# Fitting a two-helix minibinder to a GAF domain

How can a helix grip a surface made largely of loops? The site considered here, on a GAF domain-containing protein, combines glycines that offer only backbone, valines and a tryptophan that offer nonpolar surface, and a loop where an aspartate lies close to an arginine. A binder has to cover the nonpolar parts while accommodating the polar groups and opposite charges beside them. All structures and binding outcomes described here are computed rather than measured.

Target sequence: MIDDLPVMIPDAAEKRARYGAARERLHALWAGEPDAIARMAGAACVLHEAMPHAFWTGFYRVVGGGLVIGPYQGTPGCSRIGWGKGVCGTAWASGETQVVADVHAFPGHIACDGRAESEIVVPVKDGRGTVVAVFDVDSAEKAAFDEVDREELERIFAGWG

Starting binder sequence: NNNEERQQIVRKDIAFLSEELVQAKKLLAELQAKMASGKGDEETAEDIESTKGAIAHLIKKLAKAYAEL

Here is the predicted structure of the unmutated complex.
């Protein structure tokens, strides 16, 4: 008897549909909302629902020369991450999205939760391209995130500023 | 007008970057004092290096923002 307990990673078409719906919801939620924490809280909620392959979805904010945990869904994460440290710190330092198919192969990975097997981190930029936060998603499945996640999340956060 | 809107965005960015730089320098000084007092550890040393990186990054971004005013 075989237990079939897969965490189903959506295919490309399903990912795009889920992100499309999430983008529409976030456009509405962010309209007229100037407060960054309120925007982040709504985004963590909406995007966590859109990504059934994620167990943690949240933000780290640029505060005082480091990253400080912001709104999130999931279990508690690390409170603080340094510039250039881990996947989040690398995304901040480079200004580029980090798509990590296997966190154990990422030099200097910070394991805030032992379940993490793959991760995507998207820099959140203001209107001039300054990173003000990073959006971080962890999955218990390897290679849960690919170019579809990168493209769609970058499109969503292009509307941040 | 578009030039005034552009300058307003740039000035907001300068304000953000300036405050972050002040706080990063303060943090660096605190970490360096912790090392000098003998209370630092490997994590303190790593935090010093990452904070120096953040400071260099902020200085570079500020210079670019001022050039755009």
């Amino acid at each position: 008897m075989i237990d079939d307990l897969p965490v189903m990673i959506p295919d490309a078409a399903e990912k795009r549909a889920r992100y499309g719906a999430a983008r529409e919801r976030l456009h509405a939620l962010w309209a007229g909302e100037p407060d960054a924490i309120a925007r982040m809280a709504g985004a963590a909620c909406v995007l966590h629902e859109a990504m059934p392959h994620a167990f943690w979805t949240g933000f780290y904010r640029v505060v005082g020369g480091g990253l400080v945990i912001g709104p999130y869904q999931g279990t508690p994460g690390c409170s603080r991450i340094g510039w250039g440290k881990g996947v989040c710190g690398t995304a901040w330092a480079s200004g580029e999205t980090q798509v990590v198919a296997d966190v154990h192969a990422f030099p200097g990975h910070i394991a805030c939760d032992g379940r993490a097997e793959s991760e995507i981190v998207v820099p959140v930029k203001d209107g001039r391209g300054t990173v003000v936060a990073v959006f971080d998603v962890d999955s218990a499945e390897k290679a849960a995130f690919d170019e579809v996640d990168r493209e769609e999340l970058e499109r969503i956060f292009a509307g941040w500023g | 007008n578009n030039n005034e809107e552009r300058q307003q965005i740039v000035r907001k960015d300068i304000a953000f970057l300036s405050e972050e730089l002040v706080q990063a320098k303060k943090l660096l000084a605190e970490l360096q004092a912790k090392m000098a007092s003998g209370k630092g550890d490997e994590e303190t040393a790593e935090d010093i290096e990452s904070t120096k990186g953040a400071i260099a990054h902020l200085i570079k971004k500020l210079a670019k923002a001022y050039a755009e005013l």

Target residues are always labelled as such, and all others belong to the 69-residue binder. Its helix 1 runs from the charged loop, target D126 to T130, past target V62 to target G64. Helix 2 lies against target W83 and reaches target R128 through a salt bridge from E68. Each variant is made from, and compared with, the parent sequence, meaning the best design so far.

## The glycine turn and the interface rim

The first variant is L17F+E20T+Q23D. In the parent sequence, L17 rests on target T130 and Q23 on target G64, while E20 lies against target V62 and V63 and hydrogen-bonds to the backbone of target G64. Carrying these mutations, the binder forms a predicted interaction that roughly matches the parent's, and the parent stays. F17 still meets target T130, T20 contacts target G64 without the hydrogen bond, and D23 only grazes that glycine. Either the lost contacts matter little or the mutations offset one another.

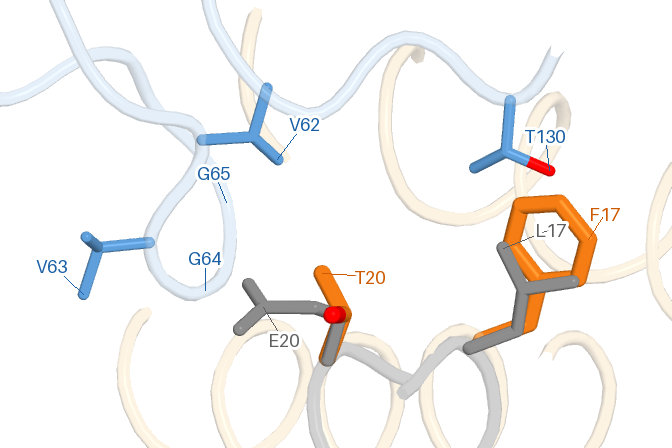
E20T and L17F near target V62, V63, G64, G65 and T130, with old side chains gray, new ones orange and target residues blue. These views use one predicted model apiece and draw its polar contacts as dashes; the text follows the consensus of the predictions, so the two can differ.

V22K+K61Q changes a valine with no lasting target contact and a lysine that brushes target G129 and T130. With this pair, the binder is predicted to hold the target far more firmly, and the variant becomes the parent sequence. K22 also lacks a lasting contact, and Q61 only skims target T130, so the contacts do not explain the gain.

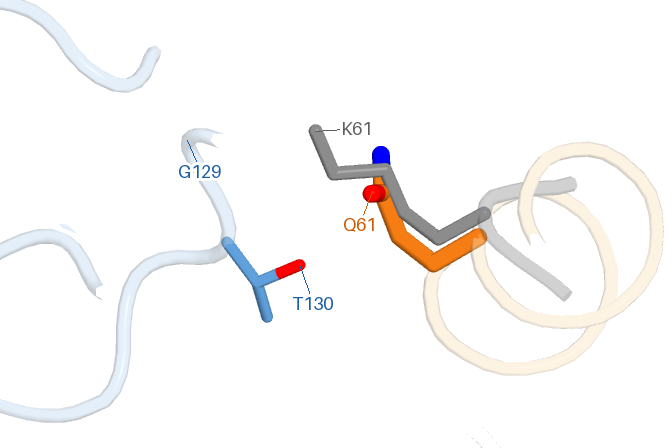
K61Q beside target G129 and T130.

In R6Y+L27R+Y66K, only L27 starts out touching the target, lightly, at target G64. The modelled interface is better than the parent's, and all three mutations carry forward. Y6 now grazes target R128, R27 sits near the like charge of target R80, and K66 makes no steady contact. Removing a positive charge near target R128 may help, but no single mutation can be credited.

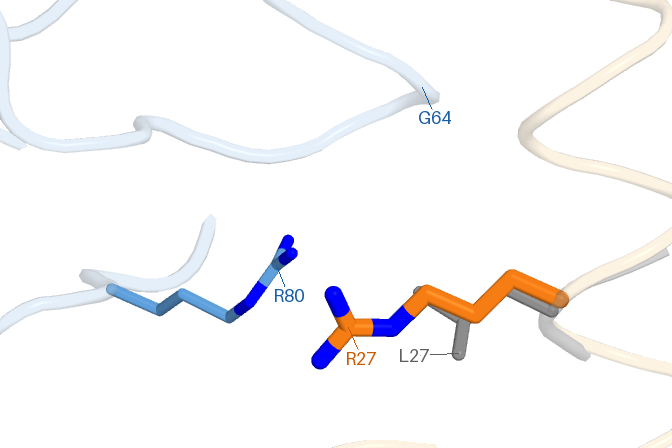
L27R with target G64 and R80.

## The charged loop and the tryptophan patch

D13S replaces an aspartate that lies against target R128, forms a salt bridge with it and hydrogen-bonds to target T130, but also sits near the negative target D126. The serine variant has a stronger predicted interaction and becomes the parent sequence. S13 hydrogen-bonds to both target D126 and T130 and still touches target R128, against which Y6 now settles. Turning a repulsion into a hydrogen bond is apparently worth more here than the salt bridge.

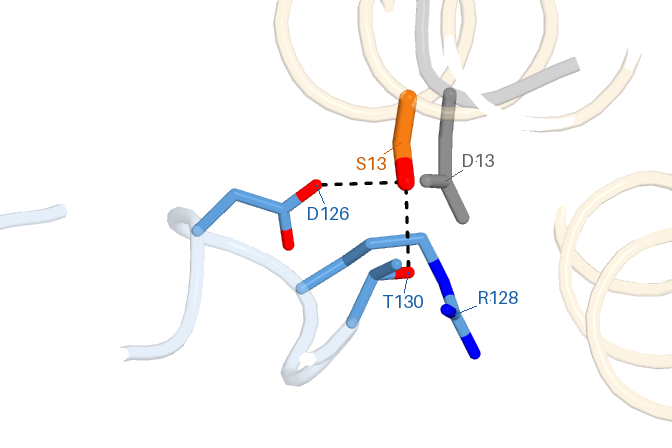
D13S among target D126, R128 and T130.

Y6N+Q23F+S50V alters Y6 on target R128, Q23 at the edge of target G64, and S50, which in this parent rests on target G82 and K85. The binder is expected to hold the target far less firmly, and the mutations are dropped. N6 loses the arginine and A54 loses target G65, although F23 covers target G64, V50 adds target W83 and E20 bonds to the backbone of target G65. The lost packing may outweigh these additions.

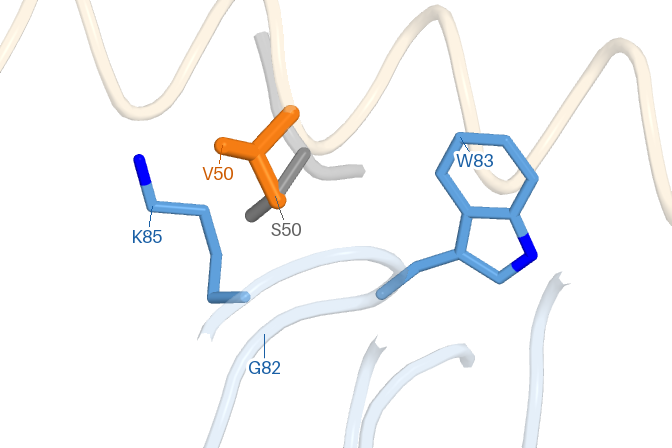
S50V with target G82, W83 and K85.

S13K+A65Y changes the serine bonded to target D126 and T130 and an alanine lying against target R128. The computed interface is far worse, so the parent stays. No reliable binding pose emerges, leaving no new contacts to interpret. Larger side chains on both helices could plausibly crowd target R128, and lysine could also repel it.

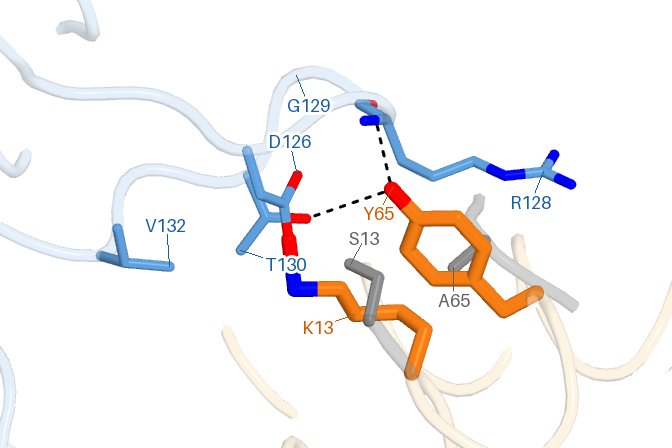
S13K and A65Y with target D126, R128, G129, T130 and V132.

S13D+A45K+A54Y alters the same serine, along with A45, which has no steady target contact, and A54, which sits against target G65 and W83. The predicted interaction is far weaker than that of the parent, which is retained. D13 regains its salt bridge but lacks the serine's hydrogen bonds, K45 stays free, and Y54 extends to target W92. The pose shifts: S50 bonds to the backbone of target W83, while Y6, I9 and F16 lose their packing against target R128, G127 and V62, respectively. One reading is that bulk at position 54 levers helix 1 out of place.

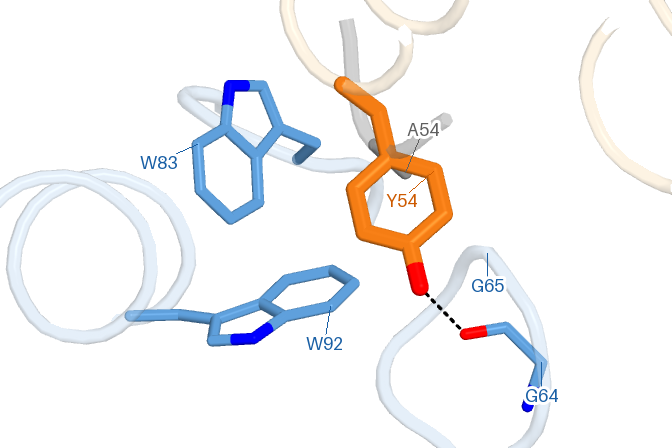
A54Y with target G64, G65, W83 and W92.

## The valine surface and its flanking loops

F16Y adds a hydroxyl to the ring that covers target V62, T130 and V132. With it, the binder is predicted to hold the target less firmly, so phenylalanine stays. Y16 keeps target T130 and V132, but both it and E20 lose their packing with target V62. A hydroxyl is costly to bury without a partner, which probably makes it a poor match for these valines.

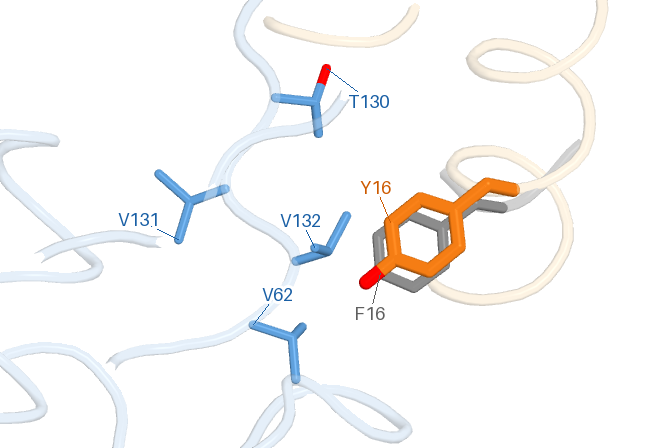
F16Y against target V62, T130, V131 and V132.

L17K+Q23E+A24I replaces the leucine on target T130 and residues that skim the glycine turn, Q23 at target G64 and A24 at target G64 and G65. The modelled interface is far worse, and the variant is set aside. The binder cannot be placed with confidence. Charge in place of leucine, or a branched side chain close to the target backbone, could be responsible.

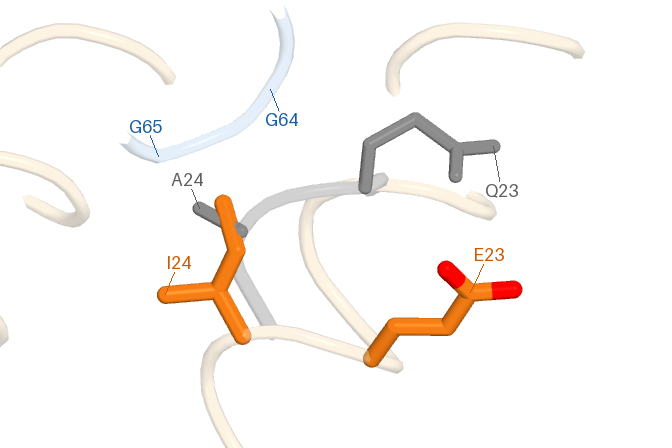
A24I and Q23E beside target G64 and G65.

I9E+S13E+S50N changes I9 on target G127, S13 at the charged loop and S50 on target G82 and K85. This binder forms a far weaker predicted interaction and is not kept. E13 salt-bridges to target R128 and bonds to target T130, but returns negative charge to the vicinity of target D126. E9 and N50 make only glancing contacts, and F16 and L17 lose their packing on target T130. Y6 trades packing for a hydrogen bond to target R128, and E20 gains one to the backbone of target G65. Repulsion and looser packing probably outweigh the new polar contacts.

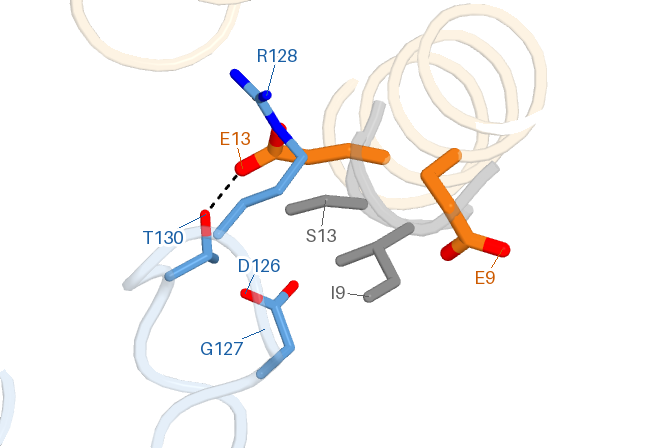
S13E and I9E with target D126, G127, R128 and T130.

F16Y+G53L alters the ring on the target's valines and a glycine that just reaches target W83. The binder is expected to hold the target far less firmly, and the parent stands. L53 leans on target W83 and A24 on target G64, but Y16 and E20 again lose target V62, Y6 loses its packing, and S13 loses its bond to target D126. Since F16Y alone costs less, leucine seems to add a penalty, perhaps by disturbing how the helices sit.

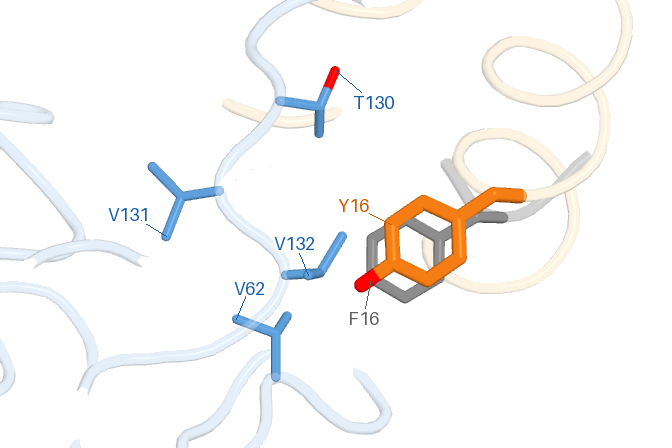
F16Y, in the variant that also carries G53L, with target V62, T130, V131 and V132.

## The face of helix 2

S50A removes the hydroxyl from the serine resting on target G82 and K85. The computed interface is about equal to the parent's, and serine is retained. A50 touches the same residues, suggesting that the hydroxyl contributes little.

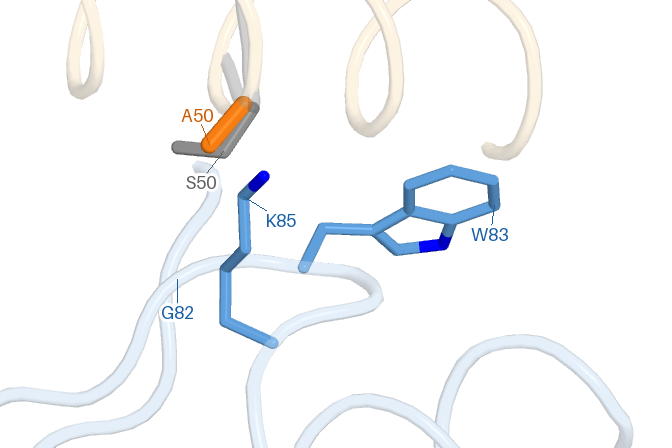
S50A with target G82, W83 and K85.

H57K replaces the histidine lying against target W83. Carrying lysine, the binder forms a far weaker predicted interaction, so histidine stays. K57 still touches target W83 and even adds a hydrogen bond to the backbone of target A93, so the contacts alone do not explain the loss. A flat, largely neutral ring may suit the tryptophan better than a flexible chain whose charge needs solvation.

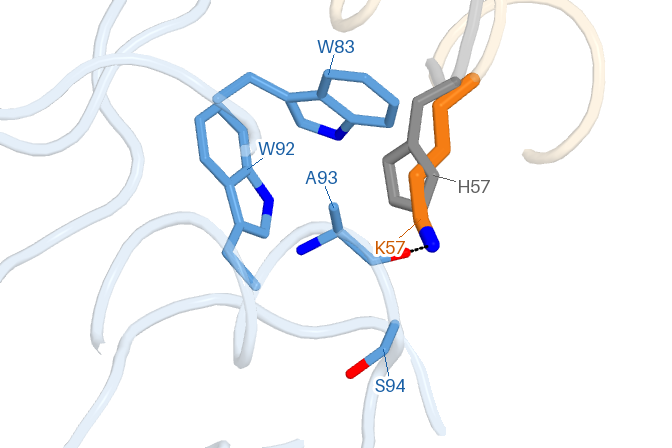
H57K with target W83, W92, A93 and S94.

K64W changes a lysine that only brushes target R128. With tryptophan, the binder is predicted to hold the target about as firmly, and the parent is unchanged. W64 makes the same slight contact, so this position probably lies too far toward the rim for a large ring to matter.

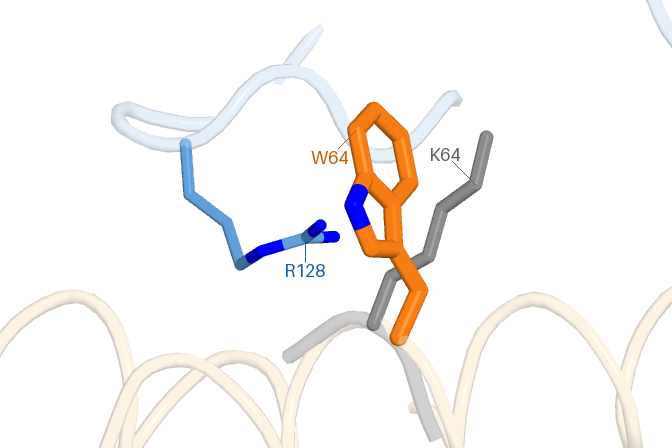
K64W near target R128.

S50T+G53Y+E68L alters S50 on target G82 and K85, G53 beside target W83, and the glutamate paired with target R128. The modelled interface is far worse, and the mutations are discarded. There is no trustworthy pose to inspect. Leucine cannot form the salt bridge, and tyrosine may crowd the tryptophan, but their effects cannot be separated from each other or from that of T50.

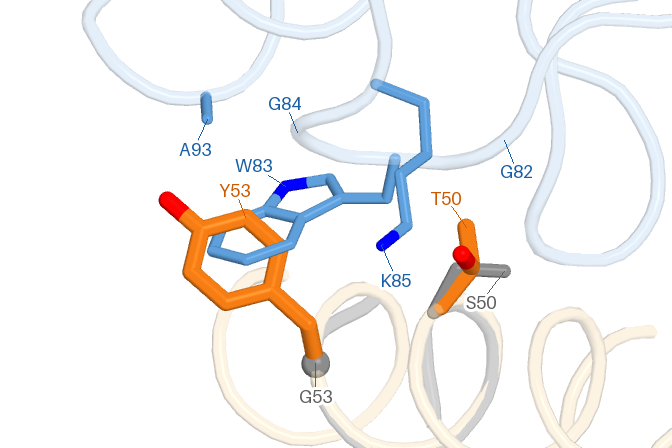
S50T and G53Y, laid onto the parent's pose, with target G82, W83, G84, K85 and A93.

E5H+A54W changes a glutamate without a steady target contact and the alanine tucked against target G65 and W83. The predicted interaction is far weaker, and the parent remains. This variant also lacks a dependable pose. Bulk at position 54 is the likelier cause, in keeping with the shift in the variant containing A54Y, although neither mutation is tested alone.

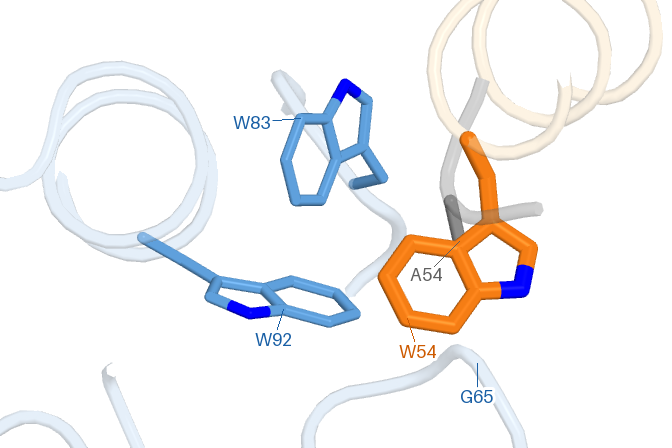
A54W with target G65, W83 and W92.

## Between the charged loop and the glycine turn

S13D+R27L restores starting residues in place of the serine bonded to target D126 and T130 and an arginine that now grazes target G64. The binder is expected to hold the target less firmly, so neither reversal is kept. L27 also grazes the glycine, and E20 gains a bond to the backbone of target G65. D13 salt-bridges to target R128 and bonds to target T130, but again lies near target D126. This agrees with the isolated D13S result and points to repulsion, though R27L may contribute.

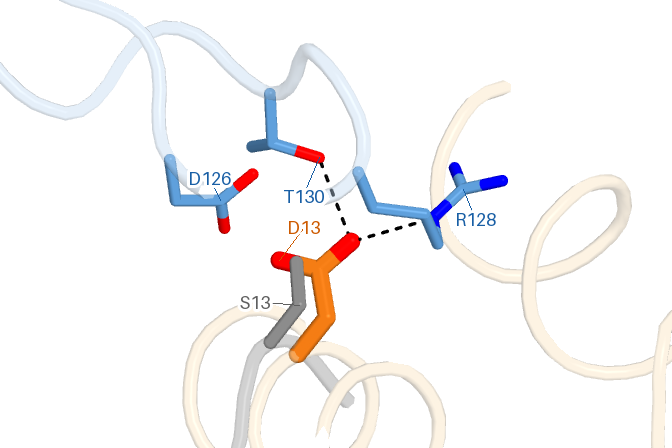
S13D among target D126, R128 and T130.

Q23G+A54Q+Q61N changes A54, on target G65 and W83, and glutamines that lightly touch target G64 and R128, respectively. The computed interface is far worse, and the parent stays. G23 and N61 remain marginal, while Q54 touches target W83 and bonds to the backbone of target G65. E46 and D47 gain salt bridges to target K85, yet S50 and Y6 lose their packing. Again, a larger residue at position 54 may unseat contacts elsewhere.

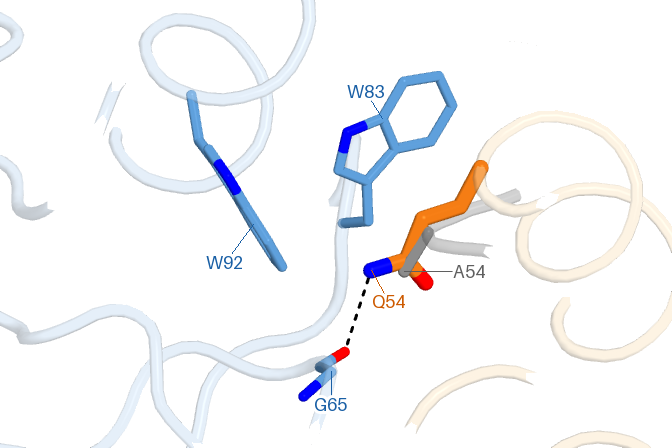
A54Q with target G65, W83 and W92.

## The whole interface

The best design is R6Y+D13S+V22K+L27R+K61Q+Y66K. It is predicted to bind far better than the starting design, and its interface is modelled with confidence.

Final binder sequence: NNNEEYQQIVRKSIAFLSEELKQAKKRLAELQAKMASGKGDEETAEDIESTKGAIAHLIKQLAKAKAEL

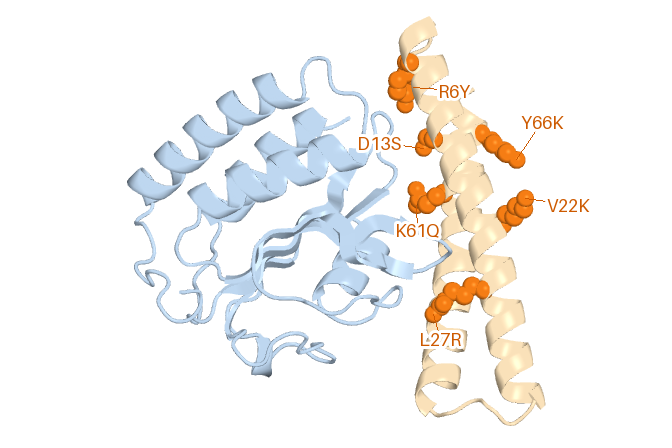
The final complex, with the target pale blue, the binder pale orange and side chains that differ from the start as orange spheres.

At the charged loop, the predictions favor a small, neutral hydrogen-bonding residue at position 13, where serine engages target D126 and T130. Around it, Y6, A65 and the acidic E68 meet target R128, while the nonpolar I9 and L17 cover target G127 and T130. The valine surface favors phenylalanine over tyrosine at position 16, with E20 alongside reaching the backbone of target G64. K22 and Q61 are favored as a pair, for reasons the contacts do not reveal.

Around target W83, the predictions favor histidine over lysine at position 57 and small residues nearby: serine or alanine at 50, glycine at 53 and alanine at 54, although the evidence for small size comes from combined mutations. They argue against charge at position 13, bulk beside the tryptophan, and new salt bridges or hydrogen bonds that come at the expense of existing packing.